# Mutating a helical minibinder against a Streptomyces NUDIX protein

The starting design is a 94-residue, four-helix minibinder that rests mainly on its second helix, against a NUDIX domain-containing protein from Streptomyces.

Target sequence: MRAPGHPLTAALLLRDTAGRVLLLHPRDRTYWQLPGGLVEANESPRAAARREAREETGLDIEPGPLHVVEWVPARTAGRRGRLAFVFTAPTLTAGQIAGIRLQPEEIDAYQLVPPSRAHVLLHPRIAARLRRGPYYREAPFPERTHS

Starting binder sequence: SEAEELLKELEEVYEEVEKVIEKYEKNGSLSPEDIEELEDLNNDYLFIENDVYEHGNIKKYLSEIASSEEEIETILEYLKTIQQKLKAIFKALQ

Predicted starting complex, target first:
Amino acid sequence: MRAPGHPLTAALLLRDTAGRVLLLHPRDRTYWQLPGGLVEANESPRAAARREAREETGLDIEPGPLHVVEWVPARTAGRRGRLAFVFTAPTLTAGQIAGIRLQPEEIDAYQLVPPSRAHVLLHPRIAARLRRGPYYREAPFPERTHS
Amino acid sequence: SEAEELLKELEEVYEEVEKVIEKYEKNGSLSPEDIEELEDLNNDYLFIENDVYEHGNIKKYLSEIASSEEEIETILEYLKTIQQKLKAIFKALQ
């Protein structure tokens, strides 16, 4: 008997010395994102966050403590919810920032922004994760505003 | 399957967006209520897009939940087409 398989995602919360957050702009998307992506088979969420950041930015960052793990429910019964991990990281140096090299097929820009700006640029679901709070959280079930 | 449910969500959003666009094309404008509906549809689309894209490598993720390359291509086409239609109608309303 096998347990259900839920996907896991992992991201890094990277900041500069001014406390600005590193955001990536996925090609052809409205919202910006944190560096991150899907956790692969037999890979820890911590390892995935490190790998994704390296792939997307060229930076090899050892993740710090967990900031949040969030249960994200699916919109419909036939789709799987997921756990989304966000790790902290050591403050980026100016040299690290100068060395950023984006993955051109997927990412067309990066920006270091104050937290207030990050809340505008990120999807609201992702922006909510930036707040301090308990480590484990559950995202609200998405509601349609019309029927 | 999970891909079939994703397609169903995208088809529903596509159809509702098309209804609003047809109304705009017929009347040359949208009522405040129609604009609110369009904004809600945009939020629905962005939620779906964010959900899919948070998995990172979108082709790899879709290949894990889909039963065929055709299904993957259809999902990608819906994502692209809905985004393009929403961008166009919001631009026209400015």
């Amino acid at each position: 008997m096998r347990a259900p398989g839920h996907p896991l995602t992992a991201a890094l919360l990277l900041r500069d010395t001014a406390g600005r957050v590193l955001l990536l702009h996925p090609r052809d998307r409205t919202y910006w994102q944190l560096p991150g992506g899907l956790v692969e088979a037999n890979e820890s969420p911590r390892a995935a966050a490190r790998r994704e950041a390296r792939e997307e930015t060229g930076l090899d960052i050892e993740p710090g403590p967990l900031h949040v793990v969030e249960w994200v429910p699916a919109r419909t019964a036939g789709r799987r919810g997921r756990l989304a991990f966000v790790f902290t990281a050591p403050t980026l140096t100016a040299g690290q920032i100068a060395g950023i090299r984006l993955q051109p097929e997927e990412i067309d820009a990066y920006q270091l922004v104050p937290p207030s700006r990050a809340h505008v640029l990120l999807h609201p679901r992702i922006a909510a994760r930036l707040r301090r709070g308990p480590y484990y959280r559950e995202a609200p079930f998405p509601e349609r505003t019309h029927s | 399957s999970e891909a079939e449910e994703l397609l169903k969500e995208l088809e529903e959003v596509y159809e509702e967006v098309e209804k609003v666009i047809e109304k705009y094309e017929k009347n040359g404008s949208l009522s405040p209520e129609d604009i609110e509906e369009l904004e809600d549809l945009n939020n629905d689309y962005l939620f779906i897009e964010n959900d899919v894209y948070e998995h990172g490598n979108i082709k790899k993720y879709l290949s894990e939940i889909a039963s065929s390359e055709e299904e993957i291509e259809t999902i990608l086409e819906y994502l692209k087409t809905i985004q393009q239609k929403l961008k166009a109608i919001f631009k026209a309303l400015q």

Binder helix 2 lays acidic residues and Phe47 across an arginine-rich surface that includes target Arg29, Arg75, Arg82 and Arg144. Glutamates on helix 1 reach the target loop spanning Arg75 to Arg80, while helices 3 and 4 add scattered contacts. All structures and binding outcomes here are computed, and none has been tested experimentally. Each step mutates the baseline, meaning the best design so far.

## Step 1: L6K and E9K

With L6K and E9K in helix 1, predicted binding is much weaker. Binder Leu6 originally packs against target Arg79, and binder Glu9 forms salt bridges with target Arg75 and Arg79. The variant has no reliable pose. Lysines beside these arginines plausibly bring repulsion, although the two mutations cannot be separated.

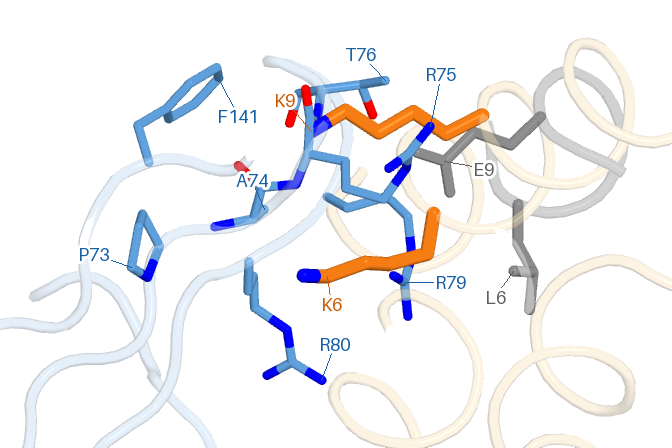
L6K and E9K overlaid on the earlier pose near target Arg75 and Arg79, with old side chains gray, new ones orange and target residues blue. Only one of the repeated predictions is pictured each time, with dashes for its possible hydrogen bonds; the discussion ignores those that don't recur across predictions.

## Step 2: N50Q

N50Q strengthens predicted binding and enters the baseline. This helix 2 amide grows by one methylene but still lies against target His123 and Ile126. Elsewhere, binder Glu12 gains a salt bridge to target Arg144, so a subtle reseating may matter, but the local contacts do not explain the gain.

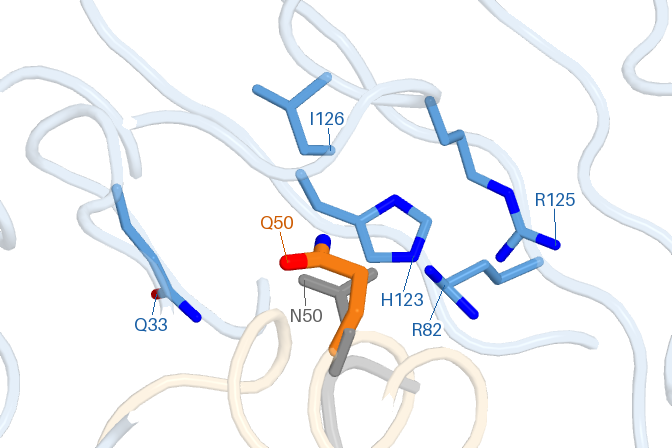
N50Q beside target His123 and Ile126.

## Step 3: E54D

Predicted binding is stronger again with E54D, which is kept. The shorter helix 2 acid gives up its contacts with target Thr9 while retaining salt bridges to target Arg82 and Arg129. Aspartate may hold the same charge pairing with less flexibility to lose.

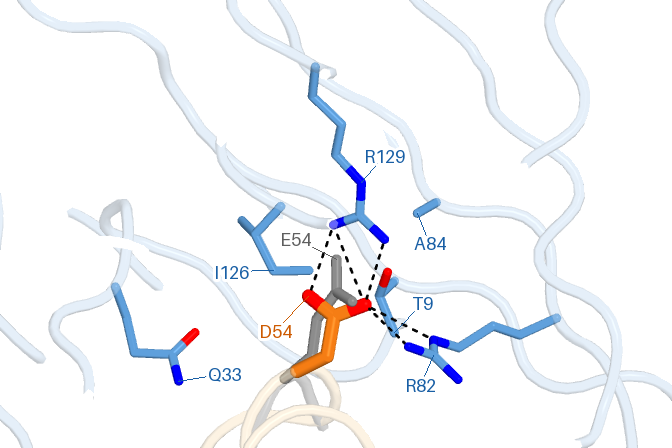
E54D among target Thr9, Arg82 and Arg129.

## Step 4: I48E and Y53V

Combining I48E and Y53V in helix 2 leaves predicted binding far weaker, with no dependable pose. In the baseline, binder Ile48 only grazes target Arg75, whereas binder Tyr53 rests on target Pro26 and Arg29. Valine offers less surface and glutamate changes the local charge, so either could be responsible.

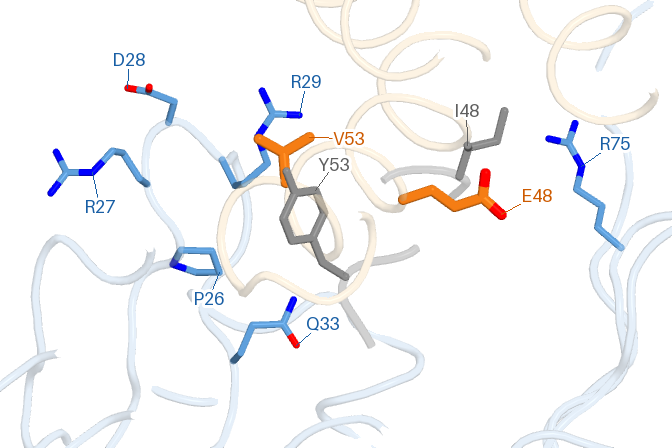
I48E and Y53V overlaid on the earlier pose near target Pro26, Arg29 and Arg75.

## Step 5: L6A and E12F

L6A with E12F sharply weakens predicted binding. Binder Leu6 packs against target Arg79 beforehand, and binder Glu12 brushes target His146. The variant cannot be placed with confidence. Trimming a hydrophobic contact and removing an acid from helix 1 are both possible causes.

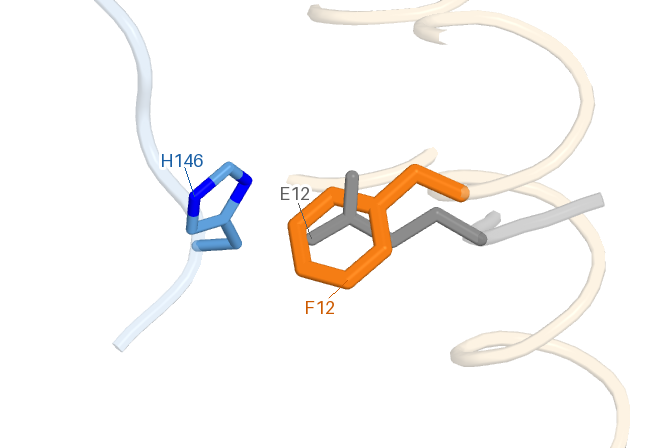
E12F overlaid on the earlier pose beside target His146.

## Step 6: V13I, E16K and E49Q

Together, V13I, E16K and E49Q give much weaker predicted binding. The two helix 1 positions, previously without stable contacts, now reach target His146, and binder Lys16 approaches the like charge of target Arg144. On helix 2, Gln49 loses the glutamate's salt bridge to target Arg29 and its hydrogen bond to the target Thr30 backbone. This step alone cannot apportion the loss.

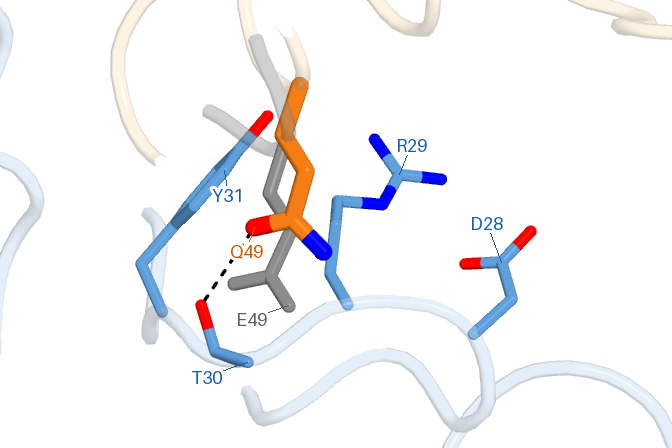
E49Q near target Arg29, Thr30 and Tyr31.

## Step 7: V13I, E16K and H55F

When V13I and E16K accompany H55F, predicted binding is stronger, and all three join the baseline. Binder Ile13 and Lys16 again meet target His146. On helix 2, Phe55 preserves the histidine's backbone hydrogen bond with target Leu38 and extends its packing from target Thr9 and Arg82 to Pro7 and Leu38. Added nonpolar contact at either site could account for the gain.

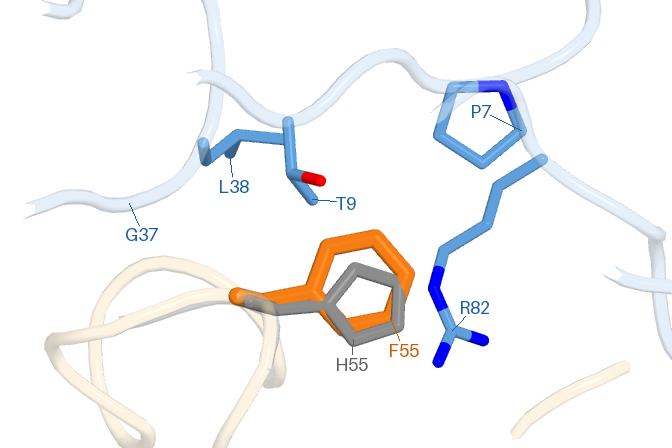
H55F against target Pro7, Thr9, Leu38 and Arg82.

## Step 8: E49Q

E49Q alone makes predicted binding far weaker, which implicates it in step 6. The binder's glutamine still hydrogen-bonds to target Thr30 but loses the salt bridge with target Arg29 and the bond to the target Tyr31 backbone. A carboxylate accepts hydrogen bonds through both oxygens, and an amide apparently cannot replace it in this loop.

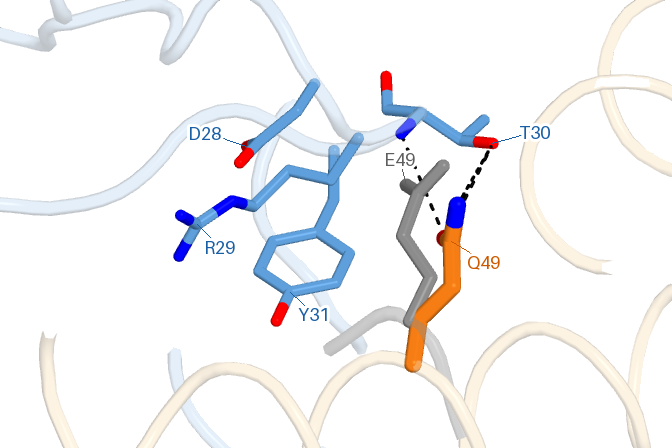
E49Q alongside target Arg29, Thr30 and Tyr31.

## Step 9: D44R

A large drop in predicted binding follows D44R. On binder helix 2, Asp44 pairs with target Arg75 and hydrogen-bonds to the backbone and side chains of target Thr145 and His146. Arginine loses this network and sits near target Arg144, probably adding repulsion to the cost of the missing bonds.

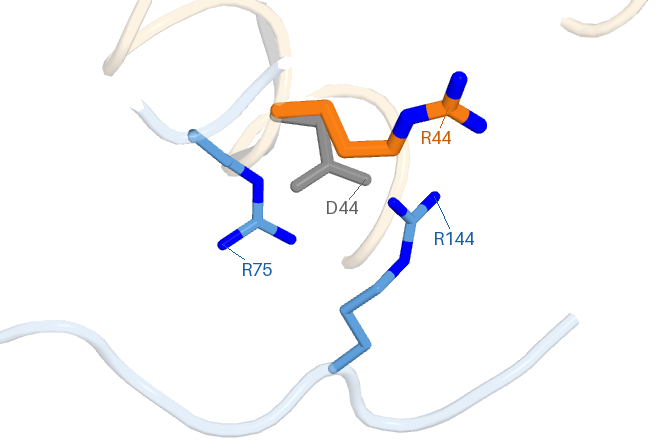
D44R near target Arg75 and Arg144, with the old binder overlaid on the new pose.

## Step 10: K16L and D51Q

K16L and D51Q weaken predicted binding greatly, and the binder adopts a different pose. Its residue 16 leaves target His146 and Ser147 to skim Thr76 and Arg79. On helix 2, Gln51 holds no lasting contact, where aspartate bridged target Arg79 and Arg82. These changes could be consequences of the move as easily as causes.

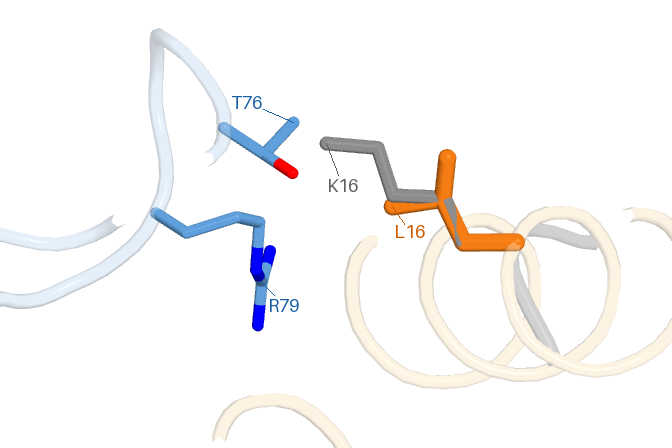
K16L near target Thr76 and Arg79, with the old binder overlaid on the new pose.

## Step 11: F47N

Predicted binding is weaker with F47N. In the middle of binder helix 2, the phenyl ring packs against target Arg75, Arg125 and Pro142, whereas asparagine offers only a hydrogen bond to target His123. Arginine and proline both pack well against aromatic rings, and the small polar replacement seems unable to compensate.

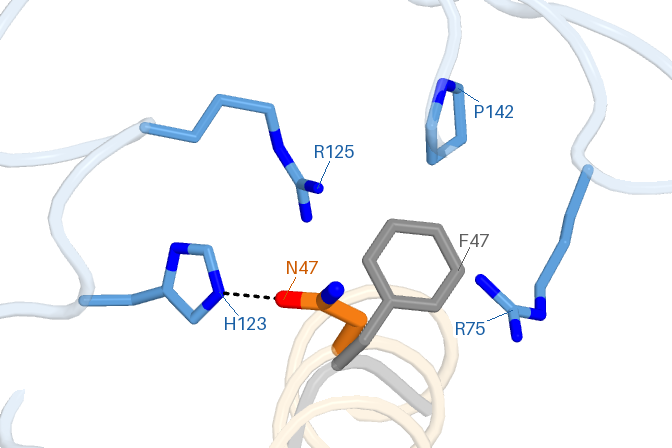
F47N among target Arg75, His123, Arg125 and Pro142.

## Step 12: Y53R

Y53R also yields weaker predicted binding. Binder Tyr53 lies on target Arg29 and hydrogen-bonds through its backbone to target Gln33. Arginine loses that bond and, although it packs against target Pro26, Arg29 and Gln33, brings a positive charge beside Arg29. The neutral ring appears to be the better partner.

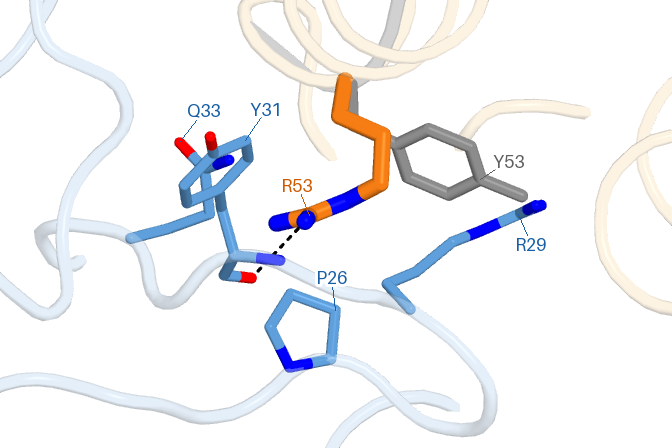
Y53R beside target Pro26, Arg29 and Gln33.

## Step 13: K16P and G56F

With K16P and G56F, predicted binding falls steeply and the pose shifts. Binder Lys16 had contacted target His146 and Ser147, and Gly56, in the loop after helix 2, lightly touched target Gly36 and Gly37. Neither replacement keeps a stable contact. Proline may disrupt helix 1, or phenylalanine may distort a turn suited to glycine.

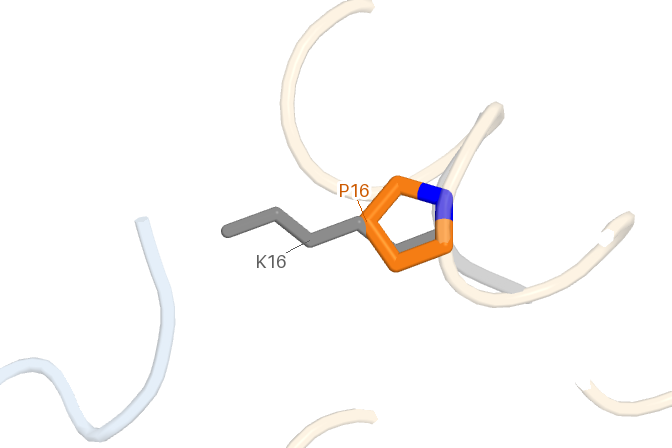
K16P, with the old binder overlaid on the new pose and no target residue close enough to draw.

## Step 14: K16L and E64F

Pairing K16L with E64F produces stronger predicted binding, and both are carried forward. Binder Leu16 only brushes target His146, but removes the positive charge near target Arg144. On helix 3, Phe64 packs against target Leu38, which glutamate scarcely reached. Relieved repulsion and hydrophobic packing are both credible, and neither is isolated.

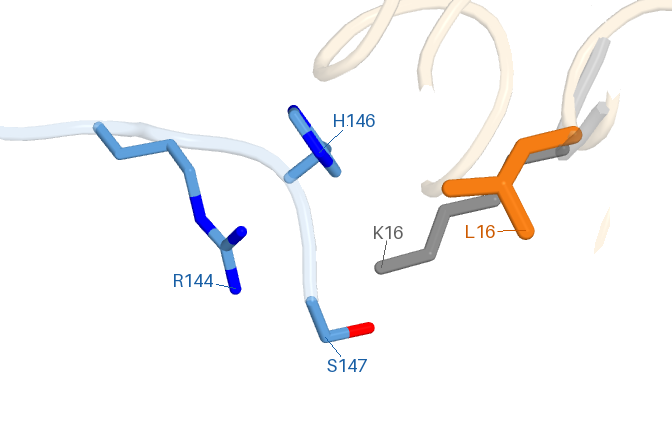
K16L near target Arg144, His146 and Ser147.

## Step 15: L6E and D44A

Predicted binding becomes much weaker under L6E and D44A. Binder Glu6 gains salt bridges to target Arg75 and Arg79, where leucine made little contact. Binder Ala44, however, merely grazes target His146, surrendering the aspartate's salt bridge and hydrogen bonds. Step 9 makes that loss the likelier cause, though L6E may contribute.

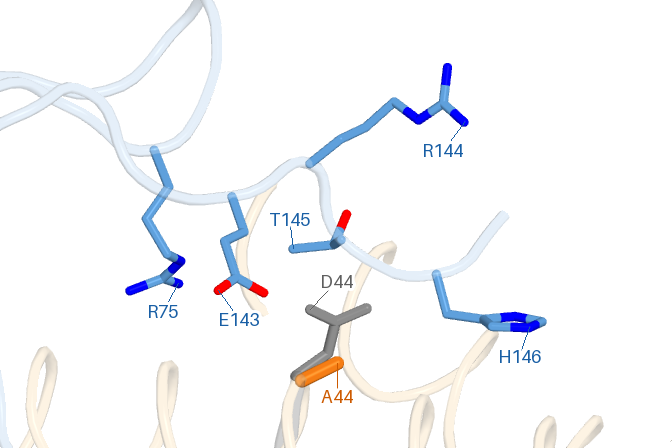
D44A near target Arg75, Thr145 and His146.

## Step 16: E49D

Despite conserving charge, E49D leaves predicted binding far weaker. The binder's aspartate forms a salt bridge with target Arg29 and touches target His123, but loses the hydrogen bonds to target Thr30 and Tyr31. Taken with E49Q, this suggests that the site needs both glutamate's reach and its carboxylate.

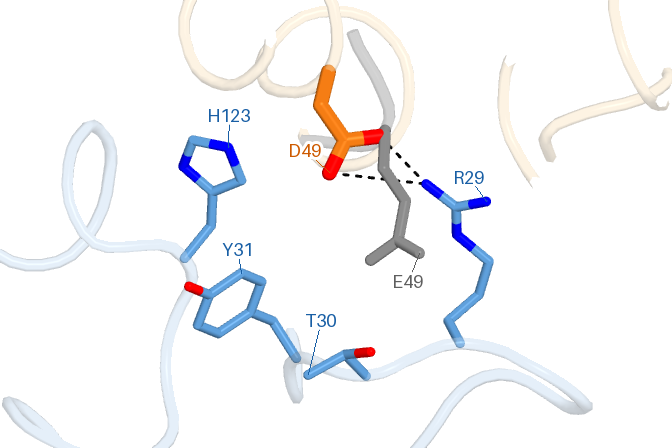
E49D among target Arg29, Thr30, Tyr31 and His123.

## Step 17: F55H

The reversion F55H leaves predicted binding essentially unchanged, and the baseline keeps phenylalanine. Binder His55 loses contact with target Pro7 and Thr9, yet retains the backbone hydrogen bond to target Leu38 and packing on Leu38 and Arg82. Phenylalanine's extra contacts seem dispensable here, which cautions against crediting it for step 7.

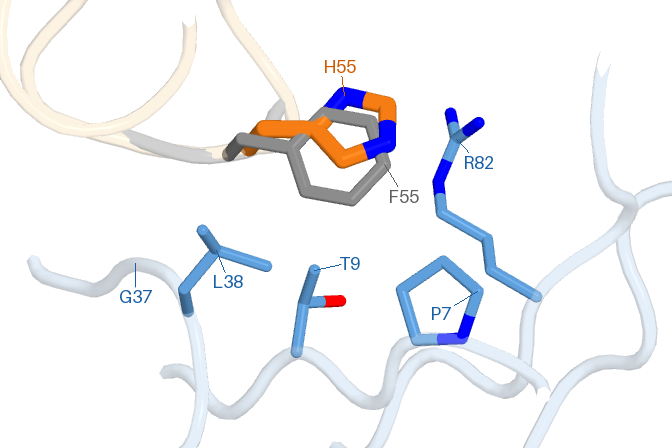
F55H near target Pro7, Thr9, Leu38 and Arg82.

## Step 18: D51I

D51I makes little difference to predicted binding and is not adopted. The binder's isoleucine just touches target Arg79 and Arg82, forfeiting the aspartate's salt bridges to both. These pairs therefore appear nonessential, and their loss alone is unlikely to explain step 10.

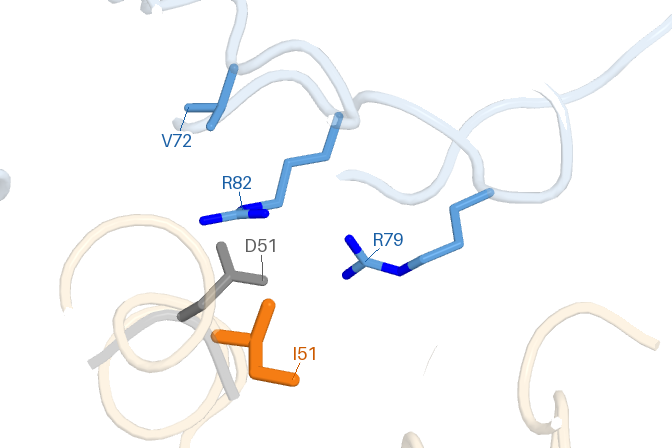
D51I beside target Val72, Arg79 and Arg82.

## The resulting design

The best design is the one from step 14, carrying V13I, E16L, N50Q, E54D, H55F and E64F. Its modelled interface is confident, and its predicted binding is far stronger than that of the starting design.

Final binder sequence: SEAEELLKELEEIYELVEKVIEKYEKNGSLSPEDIEELEDLNNDYLFIEQDVYDFGNIKKYLSFIASSEEEIETILEYLKTIQQKLKAIFKALQ

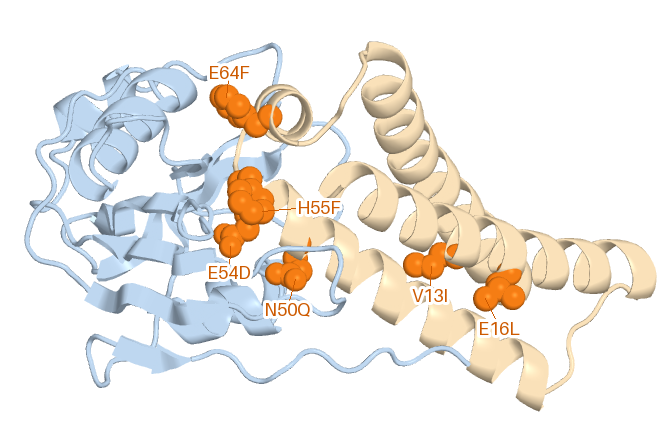
The final complex, with the target pale blue, the binder pale orange and side chains that differ from the start as orange spheres.

## What the target wants from a binder

The predictions favor precisely placed acids and aromatic rings along binder helix 2. Asp44 ties target Arg75 to the Thr145 and His146 segment, and Glu49 reaches the loop from target Arg29 to Tyr31. Phe47 supplies a ring against target Arg75, Arg125 and Pro142, as Tyr53 does against target Pro26 and Arg29. Glutamine is preferred to asparagine at binder position 50, and aspartate to glutamate at 54.

Binder position 55 accepts histidine or phenylalanine, and 51 accepts aspartate or isoleucine, so a modelled salt bridge need not be important. Hydrophobic residues at binder positions 13, 16 and 64 are supported only in combinations, as is keeping Leu6 and the helix 1 acids at 9 and 12.

The predictions argue against shortening or neutralizing binder Glu49, replacing Asp44, removing the ring at 47, or placing arginine at 44 or 53, where it faces the target's own arginines. Proline at 16 together with a bulky residue at Gly56 is also best avoided.